# Fitting a helical minibinder to chemosensory protein 19

The site on chemosensory protein 19 from Endopterygota posed a problem of mixed chemistry. Nonpolar side chains lay among charged and hydrogen-bonding groups, on both helices and loops, so a binder had to cover the former without stranding the latter. All structures and binding effects described here were computed, not measured.

Target sequence: MKFFIAFLMLLGAVWCEQYTTKYDNINVDEILASERLLKNYFNCIMDRGACTPDADELKRVLPDALKSDCAKCSEKQKEMTKKVIHFLSHNKQQMWKELTAKYDPDGIYFEKYKDKFDS

Starting minibinder, 71 residues: GPPPGEYSEEERRQILIEDTIEEIEEVIIKIIITIIARRQGVLSDEKARAILRRLRRELRELIIFLRLLQA

Structure prediction before any mutation:
Amino acid sequence: MKFFIAFLMLLGAVWCEQYTTKYDNINVDEILASERLLKNYFNCIMDRGACTPDADELKRVLPDALKSDCAKCSEKQKEMTKKVIHFLSHNKQQMWKELTAKYDPDGIYFEKYKDKFDS
Amino acid sequence: GPPPGEYSEEERRQILIEDTIEEIEEVIIKIIITIIARRQGVLSDEKARAILRRLRRELRELIIFLRLLQA
């Protein structure tokens, strides 16, 4: 009994690993509404400019999050992701194209997420 | 890999903080100059209001960016 419960808790600990939530309070709407802020974030993510701490973390985790369908994302991070993908794909199509060409050149992940939001 | 002969990410962030503060100071000075130019009749009220709207928006965005850099 105790040995089986300890094993399950160990498995749960590995399964419950999440990205840091240190930046979950960031106001994504403010960033998306500002061409200056959005451009700075885009340049960071594209390796074309310096990063804020939160953008650097996003850049670091972005490949794993795409591959894992955001399995390690907090609920807030999932909501922010939906908002950003919807905004870029509908309002910033050139940025969206460049972003997907860098991080999803085979078209496997971002189109799946885009369809999820548009339905 | 990272480019050679370069600042660390923390050093790049610090430079960006300093540049952002400098830019904030420049925008504040531009606001002051615009107010003075309107008062002296060099700028019409209409043109001065348009410039101030742009500068206030720019200032707000720079302050937000500075906060994000320091998070």
């Amino acid at each position: 009994m105790k040995f089986f419960i300890a094993f399950l808790m160990l498995l749960g600990a590995v399964w419950c690993e999440q990205y840091t939530t240190k930046y979950d309070n960031i106001n994504v709407d403010e960033i998306l509404a500002s061409e200056r802020l959005l451009k700075n974030y885009f340049n960071c993510i594209m390796d074309r400019g310096a990063c804020t701490p939160d953008a650097d973390e996003l850049k670091r985790v972005l490949p794993d999050a795409l591959k894992s369908d955001c399995a390690k994302c907090s609920e807030k991070q999932k909501e922010m992701t939906k908002k950003v993908i919807h905004f870029l794909s509908h309002n910033k199509q050139q940025m969206w194209k460049e972003l997907t060409a860098k991080y999803d050149p085979d078209g496997i992940y971002f189109e799946k997420y885009k369809d999820k939001f548009d339905s | 890999g990272p480019p050679p002969g370069e600042y660390s990410e923390e050093e790049r962030r610090q430079i960006l903080i300093e540049d952002t503060i400098e830019e904030i100071e420049e925008v504040i000075i531009k606001i002051i100059i615009t107010i003075i130019a309107r008062r002296q009749g060099v700028l019409s009220d209409e043109k001065a209001r348009a410039i101030l709207r742009r500068l206030r928006r720019e200032l707000r965005e720079l302050i937000i960016f500075l906060r994000l850099l320091q998070a």

The binder's second helix supplied most of the contacts, with support from the first. Each variant was built from and compared with the reference, the best design up to that point. Residues belong to the binder unless identified as the target's.

## 1. E61Y

E61, in helix 2, hydrogen-bonded to target S34 and also lay against target R36. Tyrosine there was expected to reduce affinity and was not kept. The variant could not be placed reliably, but a bulky ring may have fitted this polar spot poorly.

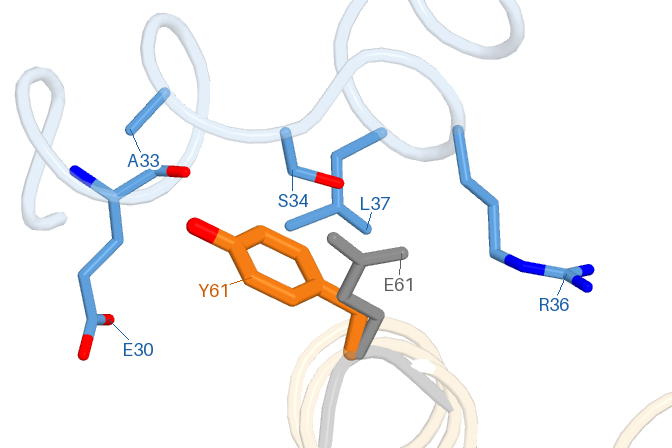
E61Y overlaid on the reference pose, with the old side chain gray, the new one orange, and target E30, S34 and R36 blue. The close-ups each come from a single predicted structure, whose polar contacts are dashed; the text counts only contacts that most of the models share.

## 2. F65L

F65, in helix 2, rested on target L37, N40 and T52. Leucine brought a predicted gain, and this variant became the reference. L65 retained target L37 and N40 but not T52, while E61 ceased to lean on target R36. The smaller nonpolar side chain probably suited a confined space.

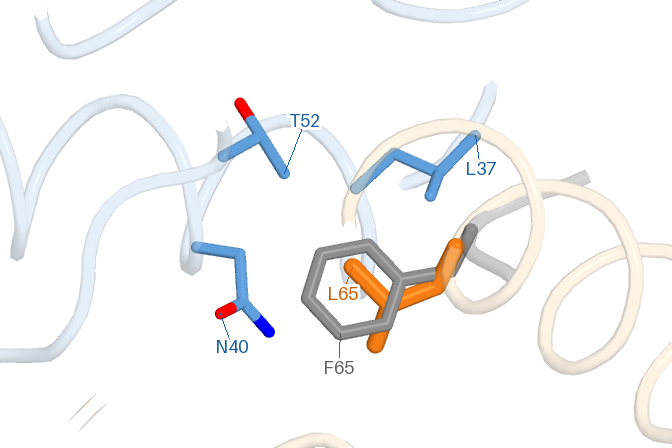
F65L beside target L37, N40 and T52.

## 3. E23L, E61R, L62I and L65Y

E23, in helix 1, formed a salt bridge with target R36, which L62 also touched. E61 met target S34, and L65 met target L37 and N40. Replacing all four caused a large predicted loss, and the reference stood. No dependable pose emerged. Removing two acids and adding an arginine near target R36 may have hurt, as may the ring at 65, but these effects were inseparable.

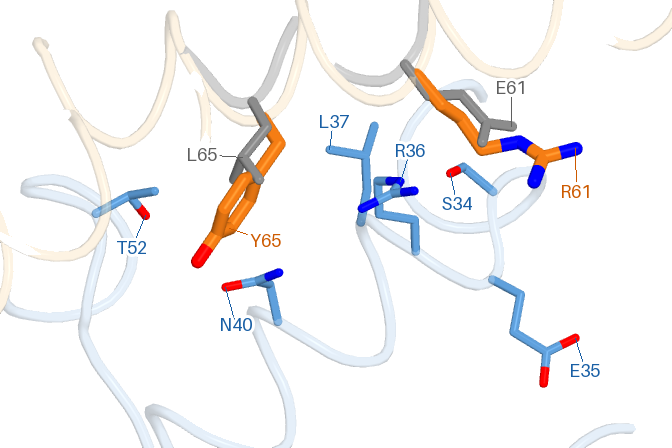
L65Y and E61R overlaid on the reference pose near target S34, R36, L37 and N40.

## 4. L69Y

L69, late in helix 2, touched target T52. Substitution by tyrosine was expected to reduce affinity, so leucine stayed. The modelled arrangement was too uncertain to explain the loss, though the ring may have lacked room.

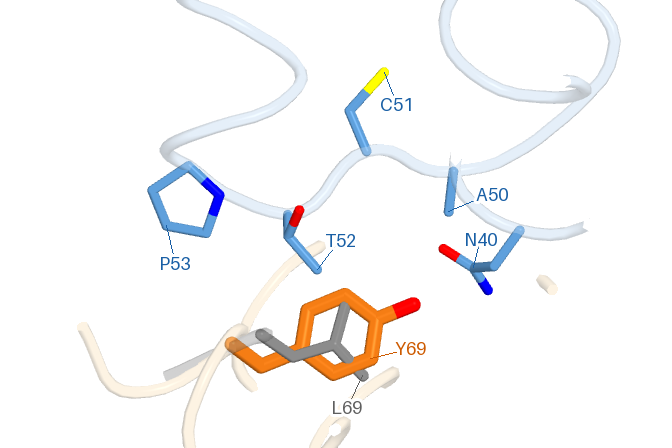
L69Y near target N40 and A50 through P53.

## 5. A71Q

A71, in the terminal loop, only grazed target P53. Glutamine was expected to enhance affinity and was carried forward. Q71 reached target Y23, P53 and D54, hydrogen-bonding to the last, while R13 gained a hydrogen bond to the backbone of target C51. The longer, polar side chain apparently recruited surface beyond alanine's reach.

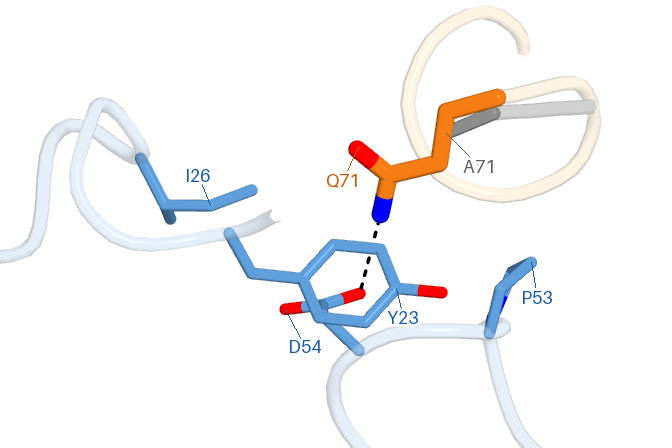
A71Q with target Y23, I26, P53 and D54.

## 6. L69Y

With Q71 in place, L69 still lay against target T52. Tyrosine now gave a large predicted loss and was set aside. Y69 reached only the same threonine. Although E61 regained contact with target R36, E9 lost its packing and backbone hydrogen bond with target C51, and R12 left target A50. The ring plausibly displaced helix 1 from this target loop.

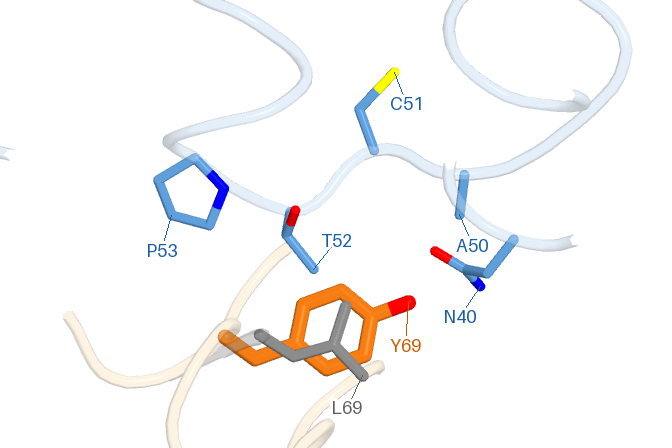
L69Y beside target N40, A50, C51 and T52.

## 7. E58D

E58, in helix 2, formed a salt bridge with target R36. Shortening it to aspartate left predicted affinity about the same, and the reference was retained. D58 preserved the bridge and E61 formed another with that arginine, while R13 lost its hydrogen bond to target C51. Charge seemed to matter more than length here.

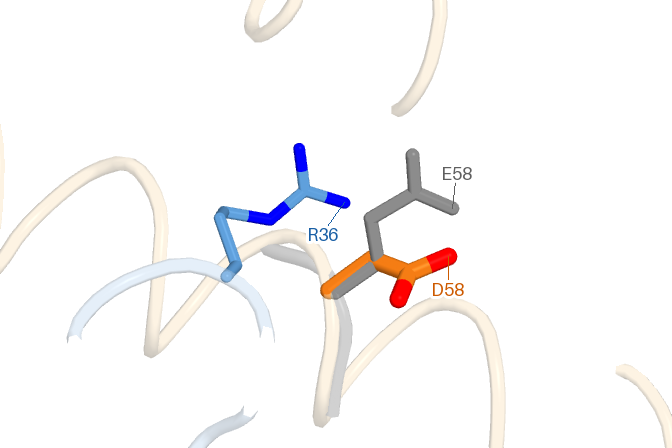
E58D beside target R36.

## 8. E9K, R13L, L68V and L69Y

E9 and R13, in helix 1, both hydrogen-bonded to the backbone of target C51. E9 also lay near the like-charged target D56, and R13 against target P53. L68 touched target I26, Y41 and T52, sharing the last with L69. The combination was expected to reduce affinity sharply and was discarded. Without a reliable pose the cause stayed unclear, though lost hydrogen bonds, a shorter side chain at 68 and crowding at 69 were all plausible.

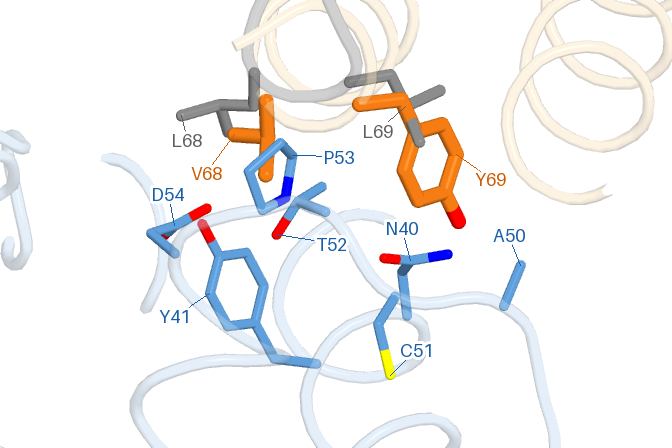
L68V and L69Y overlaid on the reference pose near target N40, Y41, C51 and T52.

## 9. L68Q

L68, in helix 2, nestled among target I26, Y41 and T52. A large predicted loss followed its replacement by glutamine, so leucine remained. The variant had no trustworthy placement. An amide on this largely nonpolar patch would probably have shed water without finding compensating hydrogen bonds.

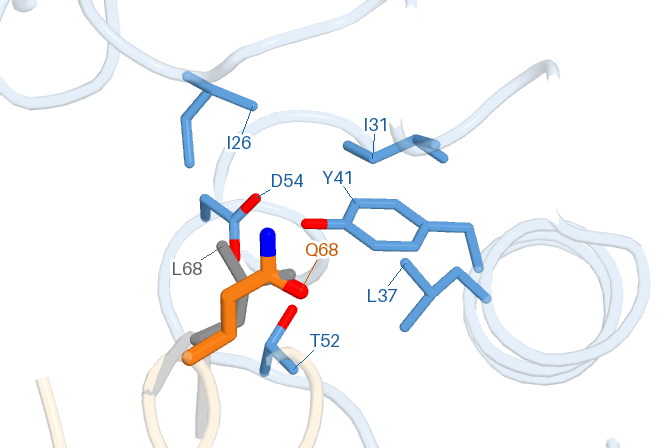
L68Q among target I26, L37, Y41 and T52.

## 10. Q40R

The binder's Q40, in helix 1, had no persistent contact with the target. Arginine made little difference to predicted affinity and was not adopted. It found no lasting partner either, presumably lying too far from the interface.

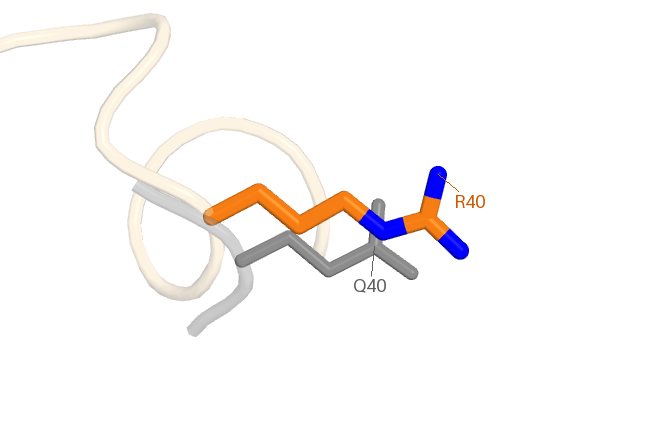
Q40R, with no target residue near enough to draw.

## 11. R12Q, L16A, R54D and L69Y

R12 and L16, in helix 1, both rested on target A50. In helix 2, R54 had no regular target partner and L69 touched target T52. Together the substitutions yielded a predicted gain, and all four entered the reference.

Y69 now hydrogen-bonded to target N40 and spread over target A50, C51 and T52. Q12 and A16 merely brushed target A50, the binder's D54 remained unengaged, and E9 lost its hold on target C51. Smaller residues at 12 and 16 may have opened room for the tyrosine that had twice been unfavorable alone, although this variant isolated no single contribution.

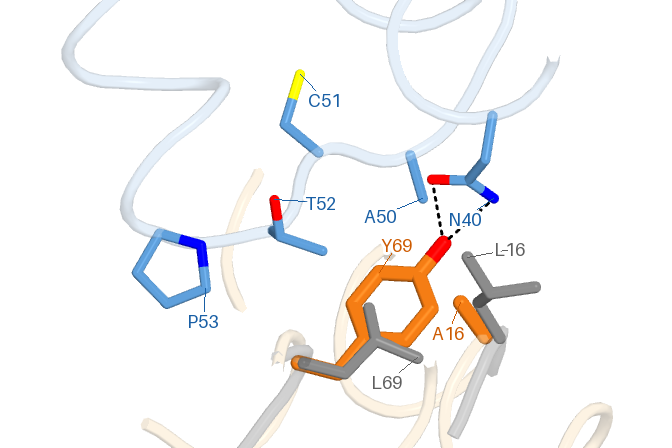
L69Y and L16A with target N40, A50, C51 and T52.

## 12. E58D

E58 still paired with target R36. Aspartate was again roughly neutral for predicted affinity, and glutamate stayed. The salt bridge survived and E61 also packed and paired with that arginine, while Q71 lost its packing against target D54. Either acid appeared adequate.

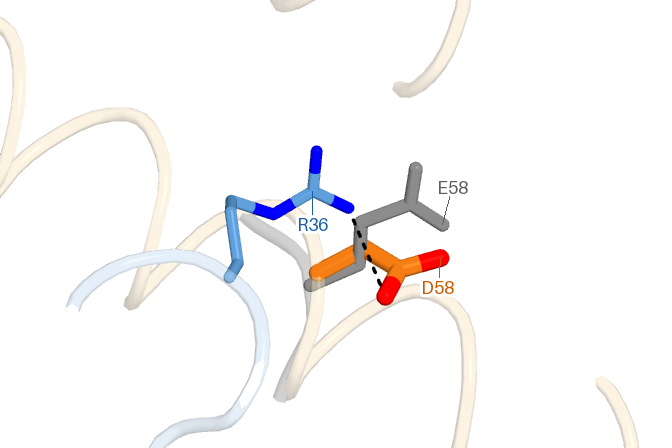
E58D next to target R36.

## 13. E61D

E61 lay against target S34 and hydrogen-bonded to it. Predicted affinity hardly moved with aspartate, leaving the reference unchanged. D61 kept the hydrogen bond without the packing, suggesting that the polar interaction was the more useful of the two.

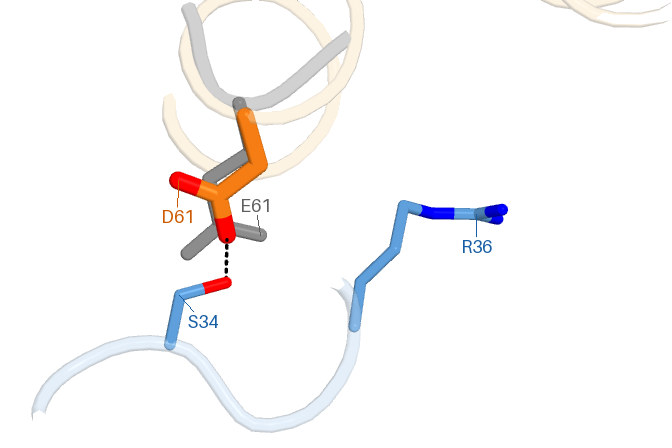
E61D with target S34 and R36.

## 14. L65F

L65 sat on target L37 and N40. Restoring phenylalanine was expected to reduce affinity greatly, so leucine was kept. F65 touched the same pair, but Y69 lost its hydrogen bond to target N40. A new salt bridge from R13 to target D56 and contact between L68 and target I26 did not compensate. The ring probably crowded the space around target N40, consistent with variant 2.

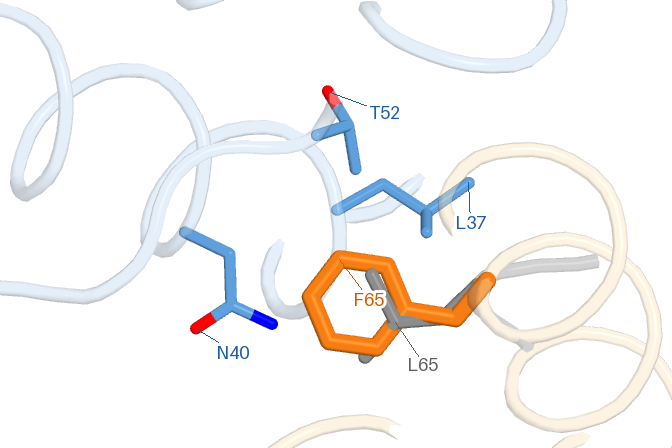
L65F beside target L37, N40 and T52.

## 15. Y69Q

Y69 hydrogen-bonded to target N40 and covered target A50, C51 and T52. Glutamine produced a predicted loss and was not retained. Q69 touched only target T52, although L68 gained contact with target I26. In this setting, tyrosine apparently contributed by both covering the loop and reaching the asparagine.

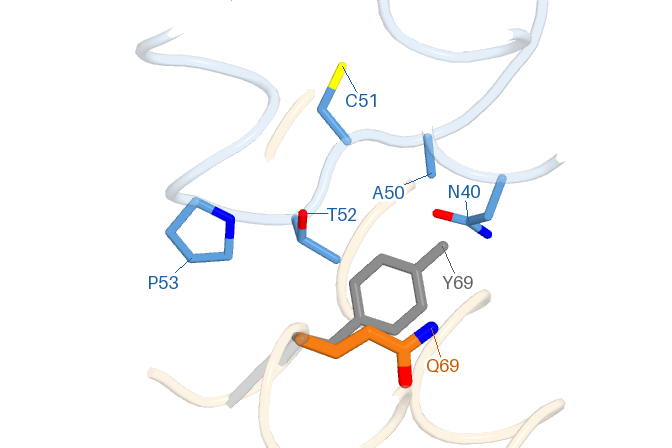
Y69Q with target N40, A50, C51 and T52.

## 16. I32P

I32, in helix 1, made no sustained target contact. With proline, predicted affinity was essentially unchanged, and the reference stood. P32 likewise stayed clear of the target. Proline usually disrupts helices, so this result was weak evidence that the fold would tolerate it.

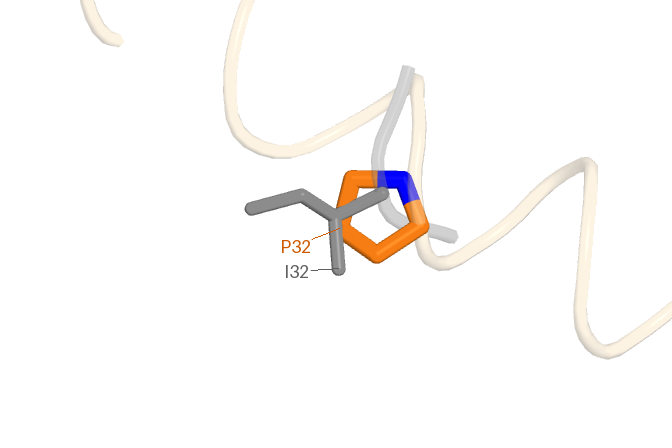
I32P, with no target residue within drawing distance.

## 17. E9N, A16L, E58P and L65R

E9 lay near the like-charged target D56, and A16 skimmed target A50. E58 paired with target R36, while L65 touched target L37 and N40. The predicted loss was large, and none of the substitutions was kept. No credible pose was available to assign blame. Proline removed a salt-bridging acid, arginine brought bulk and charge toward target L37, and leucine at 16 may have crowded Y69.

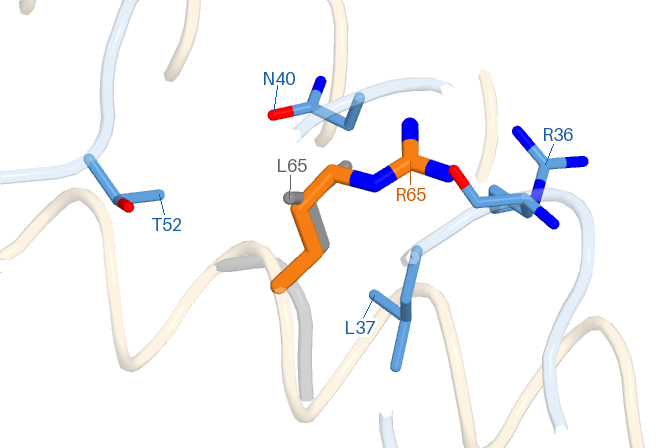
L65R overlaid on the reference pose near target R36, L37, N40 and T52.

## The final design and the site's preferences

Variant 11 was the best overall. It carried R12Q, L16A, R54D, F65L, L69Y and A71Q, with a large predicted gain over the start and a confidently modelled interface.

Final sequence: GPPPGEYSEEEQRQIAIEDTIEEIEEVIIKIIITIIARRQGVLSDEKARAILRDLRRELRELIILLRLYQQ

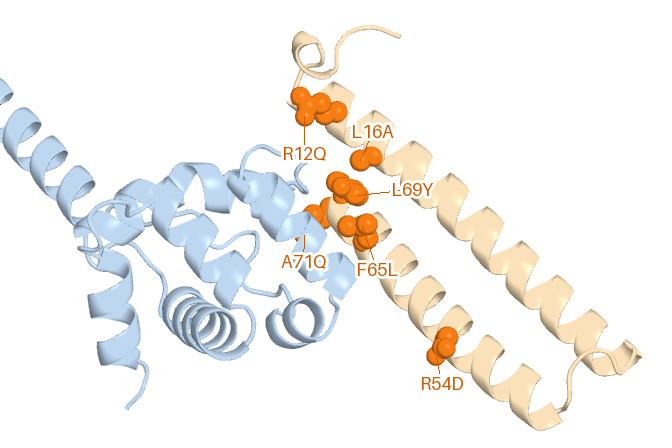
The final complex, with the target pale blue, the binder pale orange, and side chains that differ from the start as orange spheres.

The predictions favored an aliphatic core on helix 2, with leucine at 65 against target L37 and N40 and leucine at 68 against target Y41 and T52. L62 and I64 extended this surface but were never tested singly. Tyrosine at 69 was favored only in a background that included smaller residues at 12 and 16. Glutamine at 71 added reach and a hydrogen bond to target D54.

Around that core, the preferred model paired E23 and E58 with target R36 and R60 with target E30, and hydrogen-bonded E61 to target S34 and R13 to the backbone of target C51. Either acid served at 58 or 61, while the substitutions at 32 and 40 mattered little. The predictions argued against tyrosine at 61, an aromatic ring at 65, glutamine at 68 or 69, and tyrosine at 69 while 12 and 16 remained bulky.